# Design review: a minibinder against a bacterial winged helix-turn-helix protein

The site on this bacterial winged helix-turn-helix domain-containing protein posed a mixed chemical problem. Its strands carried leucine and isoleucine side chains beside exposed backbone groups, with charged residues nearby. A binder had to cover the nonpolar surface while leaving polar groups a partner or access to water.

Target sequence: MTFQRTGEDVKRQLRQKDLVLEHLKTGAPLTQDMSRELYGCRHVASRISELKKDGHIILSLRNDQGCSTYLLLSDEGGRE

Starting 66-residue minibinder: MSLSSLSARQQRIVRRAVRAFKAFKRMNPGSGMSSSEIAEQVIDSLKENVSDEDVIAAAKEALKKL

This is the structural model for those sequences.
């Protein structure tokens, strides 16, 4: 079932995507818990997927508890 | 393939993959995951987004030294 997003949902998700990217550009790792706590982003994997589609190279590593950590390997624009 | 024969961009990707490995270990000090297991994840995740065989080989070599 396709879920249609509201205009407020789109704006929030775009803001969260930008915040996640800026976090990763510092070289700092980002976990799902950190994303929720710092940016109110409950679905960080979706934002990471969108960033990968933009051409960013982002690693996803899982600890033995199943928690994901994300780290950026590319520069802004995904090709640097 | 040695790191020194790669382009600057390729070298940055490899170095950042090594940094990701180290950061992950620092964040999970009580983990039962071996360095080999972590390295495998780094390489698997890199392959999902990078098809450059030279980068993959260099990353594998760099991680073996850790």

All structures and outcomes here were computed by a structure prediction model, not measured, and real binding may differ. Target residues are identified as such; all other residues, and all changes, belong to the binder.

## 1. R9S, I13F, A17D and G32L

Together, R9S, I13F, A17D and G32L scored below the starting design. In helix 1, S9 lost the arginine's contact with target E80, while F13 reached target L73 as well as I57. D17 put a carboxylate near target L59 and L73, a plausible cost because leucines cannot compensate a charge. Loop residue L32 kept its backbone hydrogen bond to target D64.

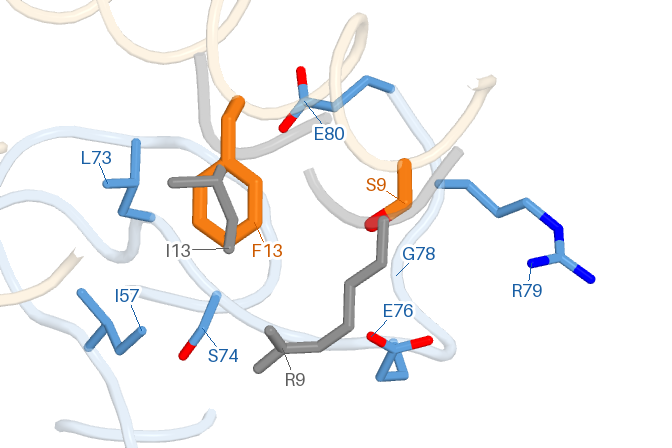
I13F and R9S near target I57, L73 and E80, with old side chains gray, new ones orange and target residues blue. Here and below, any dashes link polar atoms that lie close in one sampled model; the text counts only contacts that most of the models share.

## 2. N49Q

Predicted affinity increased with N49Q alone. In helix 2, asparagine had rested against target K52. Glutamine kept that contact, reached target I57 and hydrogen-bonded to the backbone of target I58. Its extra methylene probably brought the amide within range of the strand. This became the best design so far.

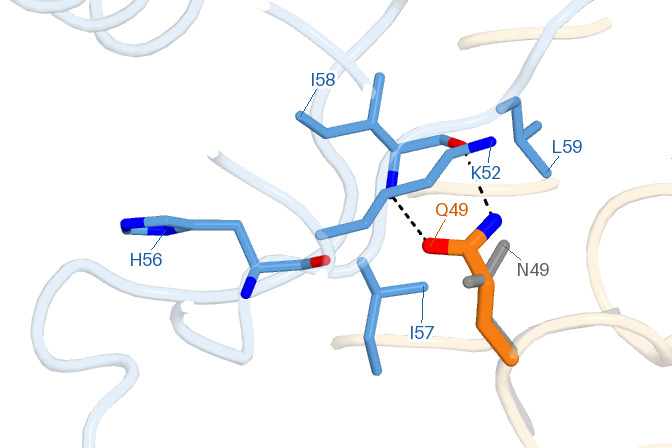
N49Q beside target K52, I57 and I58.

## 3. S45D

Added to the N49Q design, S45D was predicted to be deleterious. Like serine, this helix 2 aspartate touched target L59 and bonded to the backbone of target S60. Elsewhere, R12 and R16 lost their salt bridges to target D75, and M27 left target T69. The local contacts did not explain the decline.

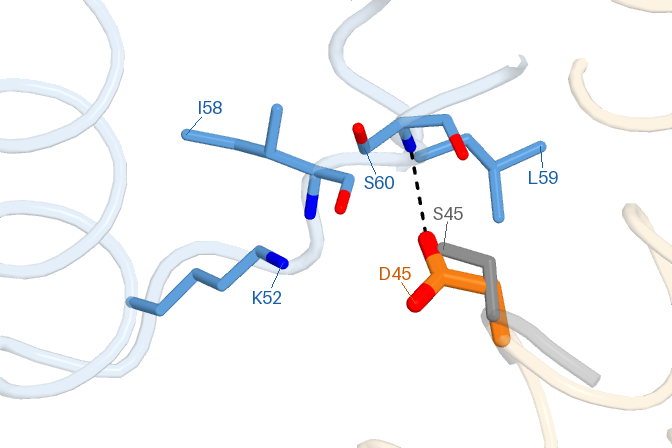
S45D beside target L59 and S60.

## 4. R16V, A17L, A23I and F24Y

The combination of R16V, A17L, A23I and F24Y scored far below the best design so far. V16 gave up the arginine's backbone hydrogen bonds to target L73 and S74 and its salt bridge to target D75. F24 had lain across target L61, R62, N63 and T69, whereas tyrosine retained only N63. These helix 1 losses probably outweighed the new packing of I23 against target P29 and L71.

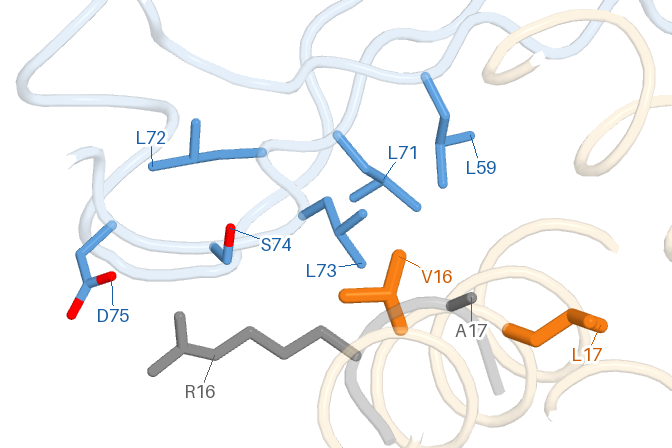
R16V and A17L near target L71, L73, S74 and D75.

## 5. S5D, A20S, E37A and S45E

As a group, S5D, A20S, E37A and S45E were predicted to be neutral and were not kept. Positions 5 and 37 had no stable target contact, and the small S20 still met target L71. E45 added a salt bridge to target K52, perhaps offsetting the bridges that R12 and R16 lost to target D75.

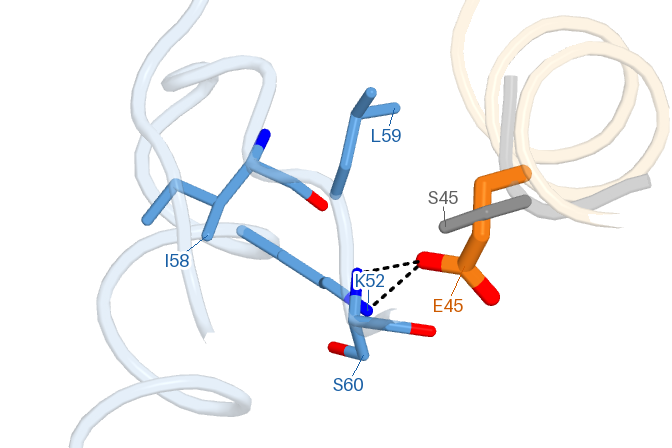
S45E beside target K52, L59 and S60.

## 6. A20E, S45N, L46K and V50L

With A20E, S45N, L46K and V50L, the design was much less likely to bind, by the model. No reliable bound arrangement emerged, so new contacts could not be read. A20 had faced target L71, and L46 had lain near target I57, L59 and L73. Placing charges against this nonpolar surface was a likely cause.

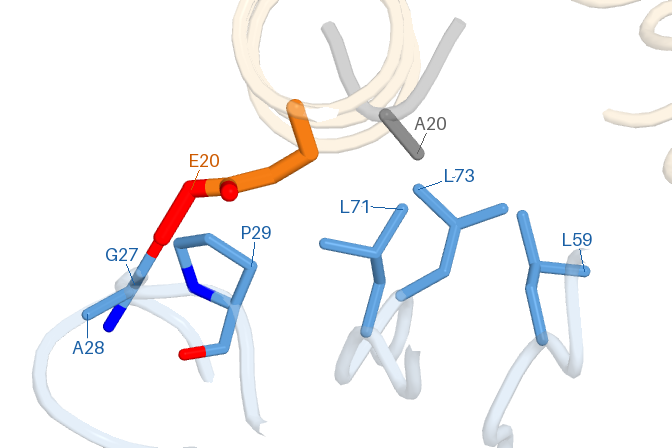
A20E near target L59, L71 and L73.

## 7. A20S, F24Y, M27R and Q49E

Predicted affinity decreased sharply with A20S, F24Y, M27R and Q49E. Y24 lost target R62 and N63, R27 lost target T69, and the following binder loop lost its hydrogen bonds to target N63 and D64. E49 gained a salt bridge to target K52 but no longer bonded to the backbone of target I58, consistent with a carboxylate lacking the amide's hydrogen bond donor.

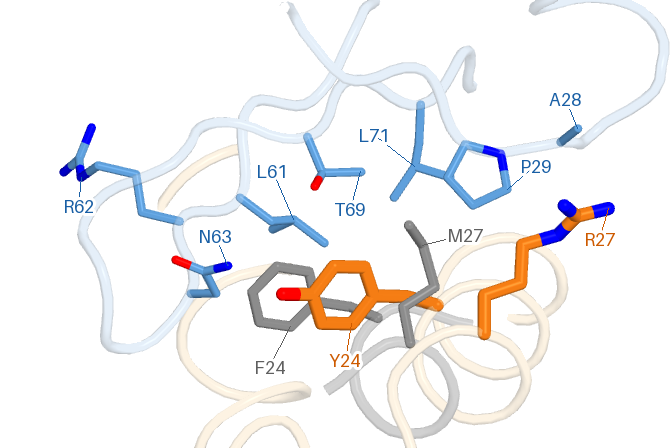
F24Y and M27R near target P29, L61, N63 and T69.

## 8. A23I, S35D, L46M and K60R

Together, A23I, S35D, L46M and K60R were predicted to be beneficial. In helix 1, I23 packed against target P29 and L71, where alanine had only grazed L71. In helix 2, the longer, flexible M46 turned marginal contacts with target L59 and L73 into steady packing. R19 also gained a hydrogen bond to the backbone of target G27.

D35 and R60 made no stable target contact, so fuller nonpolar coverage was the likeliest explanation, although no change was isolated. All four joined N49Q in the best design so far.

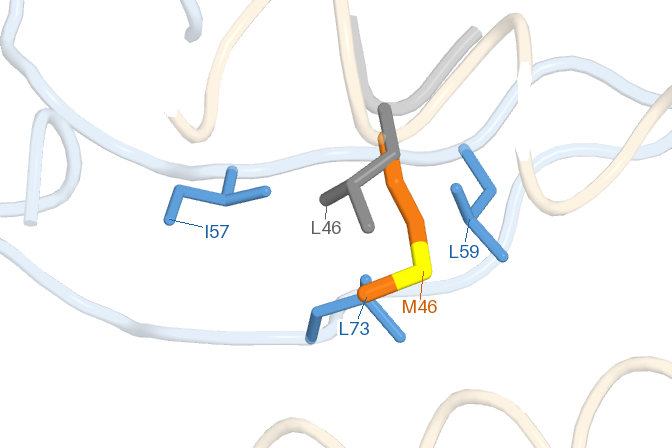
L46M beside target I57, L59 and L73.

## 9. A20E, F24K, Q49E and D52E

Against that new baseline, A20E, F24K, Q49E and D52E were predicted to be very harmful. The model could not place the binder with confidence. Charges had replaced the nonpolar residues facing target L71 and L61, and burying them would probably have been costly. Design 6 had also carried A20E.

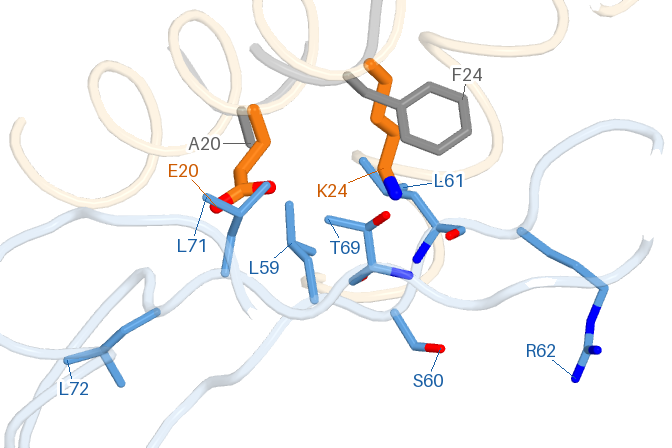
F24K and A20E laid onto the earlier design's pose, near target L61, T69 and L71.

## 10. R9K, R19T, A20W and I23L

The design with R9K, R19T, A20W and I23L scored below the best so far. W20 spread across target G27, L59, L71 and L72, bonding to the L72 backbone. However, K9 lost the hydrogen bonds to target S74 and E76, T19 lost target G27, and L23 lost target L71. R16 also lost its bond to the target L73 backbone. The large ring apparently could not repay these losses.

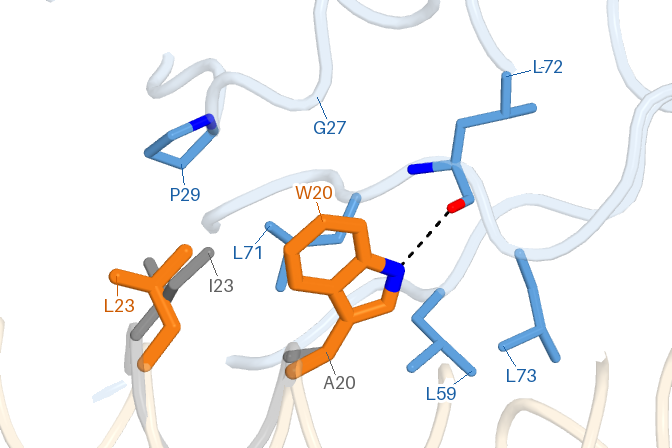
A20W and I23L near target G27, P29, L71 and L72.

## 11. R16K, A20V, F24Y and D52L

R16K, A20V, F24Y and D52L caused a large decrease in predicted affinity. K16 still touched target L73 but lacked the backbone hydrogen bond, suggesting that charge alone could not replace arginine. V20 added contact with target L59. Y24 bonded to the backbone of target R62 and N63, while N28 lost its bond to target N63 and R19 left target G27.

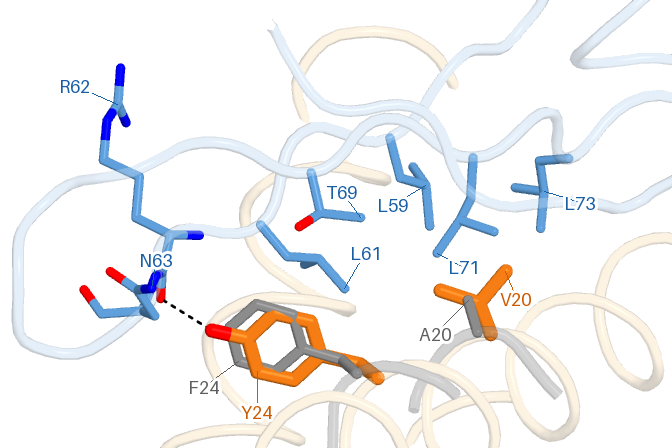
F24Y and A20V near target L59, R62, N63 and L71.

## 12. A17I, I23F, G32Y and M46L

The set A17I, I23F, G32Y and M46L was predicted to be strongly deleterious. Positions 17 and 32 kept their contacts. F23 shifted from target L71 to T69, which both F24 and M27 lost, as though the new ring had crowded its neighbors. Returning to L46 loosened the packing against target L59 and L73.

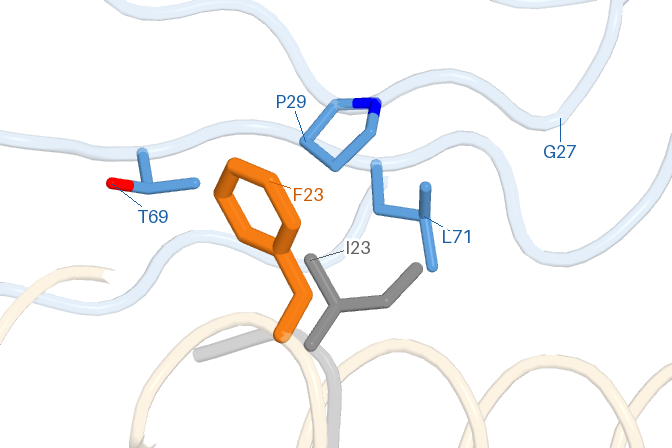
I23F beside target P29, T69 and L71.

## 13. R9H, R16V, A17L and F24I

By the model, R9H, R16V, A17L and F24I made binding much less likely. Removing both arginines removed hydrogen bonds to target L73, S74 and E76, and position 17 shifted from target L73 to L59. I24 touched target L61 and L71 but missed R62, N63 and T69, probably because it lacked the ring's reach.

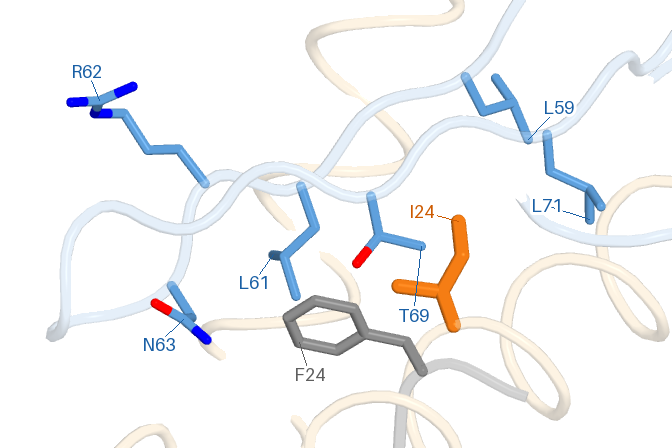
F24I near target L61, N63, T69 and L71.

## 14. R9A, A20F, M27L and N28Y

A design carrying R9A, A20F, M27L and N28Y scored far below the best so far. F20 made broad contact, including target L59, L61, T69 and L71, but I23 lost target L71 and F24 lost target T69, suggesting competition for space. A9 made no stable contact and L27 only grazed target T69. Y28 hydrogen-bonded to target T69 instead of N63.

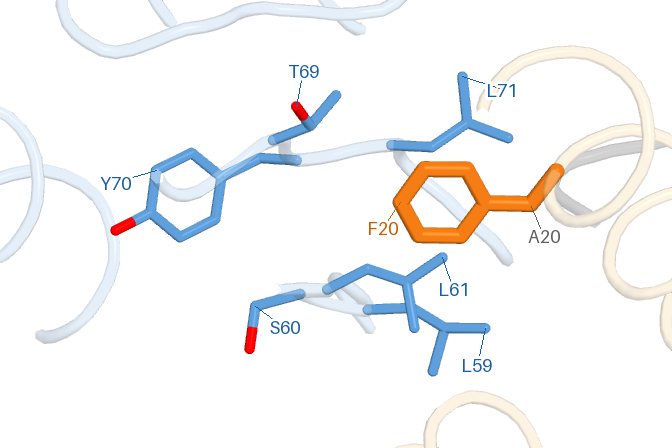
A20F among target L59, L61, T69 and L71.

## 15. R9N, R16I, F24V and M46I

Predicted affinity fell steeply with R9N, R16I, F24V and M46I. Positions 9 and 16 lost their hydrogen bonds to the target, V24 kept only target L61, and I46 kept only target L59. Each replacement was shorter, and the binder appeared to lose reach along both helices.

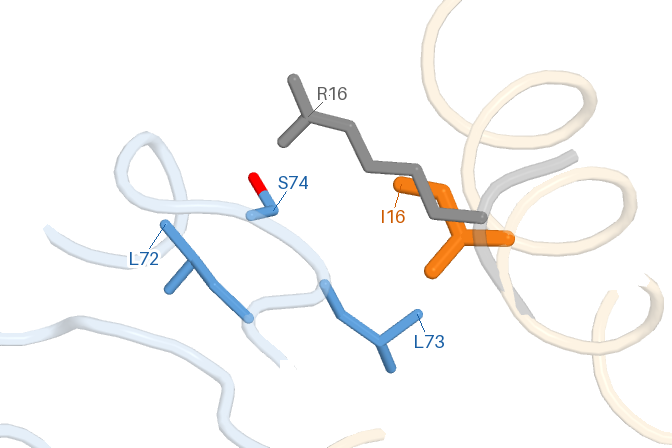
R16I beside target L72, L73 and S74.

## 16. F24Y, P29A, S45D and E48R

Combined, F24Y, P29A, S45D and E48R were predicted to be harmful. Y24 again bonded to the backbone of target R62 and N63, but N28 and G32 lost their bonds to target N63 and D64, and R16 lost its bond to target L73. Accommodating the hydroxyl may have disturbed the binder's loop. D45 kept serine's contacts, while A29 and R48 had no stable ones.

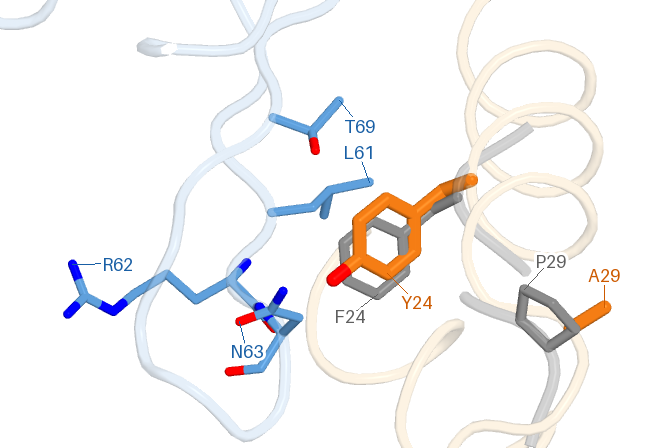
F24Y and P29A with target L61, R62, N63 and T69.

## 17. R16V, F24I, S31K and M46L

R16V, F24I, S31K and M46L were predicted to be highly deleterious. V16 lost the backbone bond to target L73, I24 lost target R62 and N63, and L46 lost target L73. In the loop, K31 gave up serine's hydrogen bond to target D64 and formed no salt bridge despite its opposite charge. Any of these losses could have contributed.

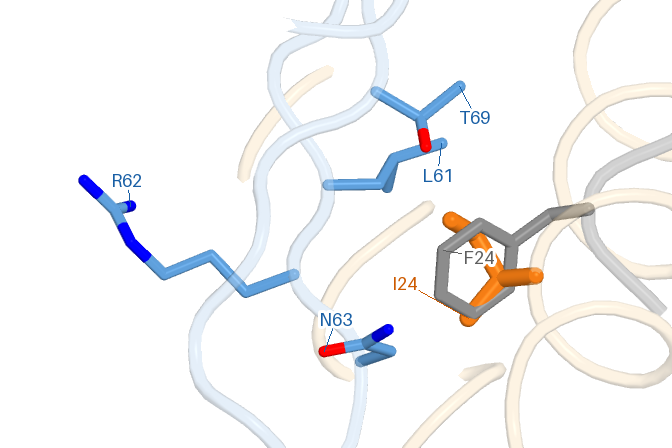
F24I near target L61, R62, N63 and T69.

## 18. A8P, S45D, E48R and A62L

The changes A8P, S45D, E48R and A62L were predicted to be harmless overall but were not adopted. P8, R48 and L62 had no stable target contact, and D45 preserved serine's interactions. V42 took over from M46 against target L59. The contacts did not reveal why S45D was tolerated here but not in design 3.

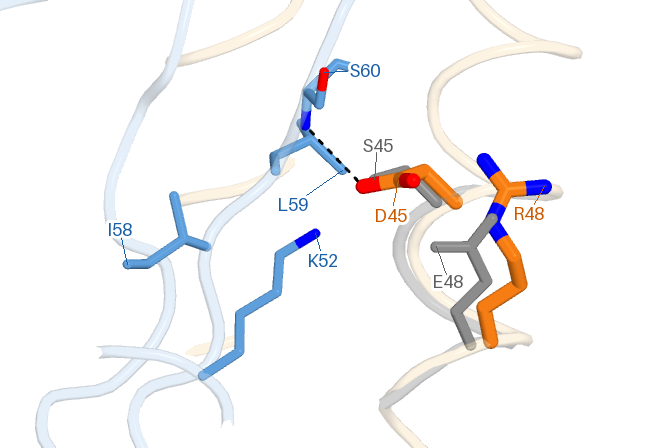
S45D and E48R near target K52, L59 and S60.

## 19. E48K

On its own, E48K was predicted to be neutral and was not kept. This helix 2 glutamate had only brushed target K52, and lysine made no lasting contact. Tolerance of the charge reversal suggested that position 48 contributed little.

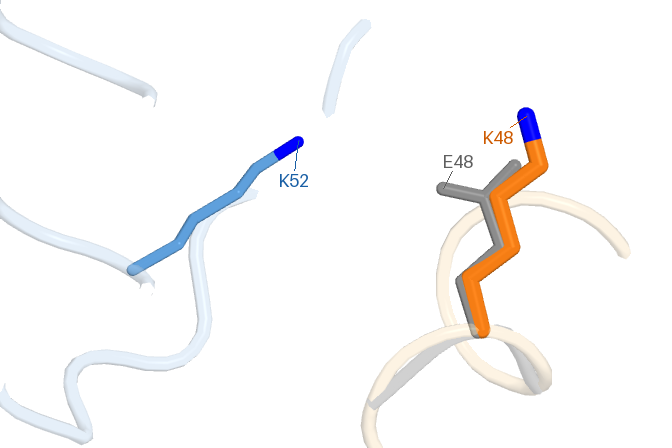
E48K near target K52.

## The best design

Design 8 was the best overall and scored far above the start, with a confidently predicted interface. It carried A23I, S35D, L46M, Q49 from the earlier N49Q change, and K60R.

Final sequence: MSLSSLSARQQRIVRRAVRAFKIFKRMNPGSGMSDSEIAEQVIDSMKEQVSDEDVIAAAREALKKL

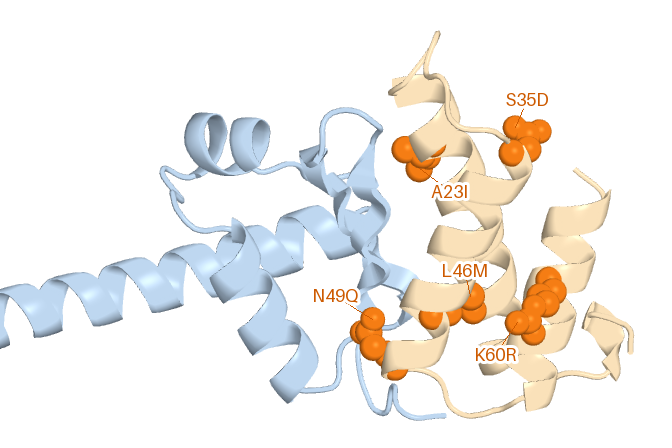
The final complex, with the target pale blue, the binder pale orange and side chains that differ from the start as orange spheres.

## What this target wanted from a binder

The predictions favored a closely fitted nonpolar center over target P29, L59, L61, L71 and L73. It comprised a small residue at binder position 20, isoleucine at 23, phenylalanine at 24 and methionines at 27 and 46. Every design that replaced F24 scored lower, even with tyrosine, although each also carried other changes.

Around that center, the predictions favored hydrogen bonds, many to the target's backbone. R9, R16 and R19 supplied them from helix 1, and Q41, S45 and Q49 from helix 2, while N28, S31 and G32 held target N63 and D64. Glutamine at 49 was the only gain isolated by a single change. Support for R16 was less direct, since it was always replaced together with F24. Position 48 tolerated either charge.

The model disfavored designs that put charges at 20, 24 or 46, placed large rings at 20 or 23, or replaced the arginines at 9, 16 or 19. New contacts generally did not help when they came with the loss of established packing and hydrogen bonds.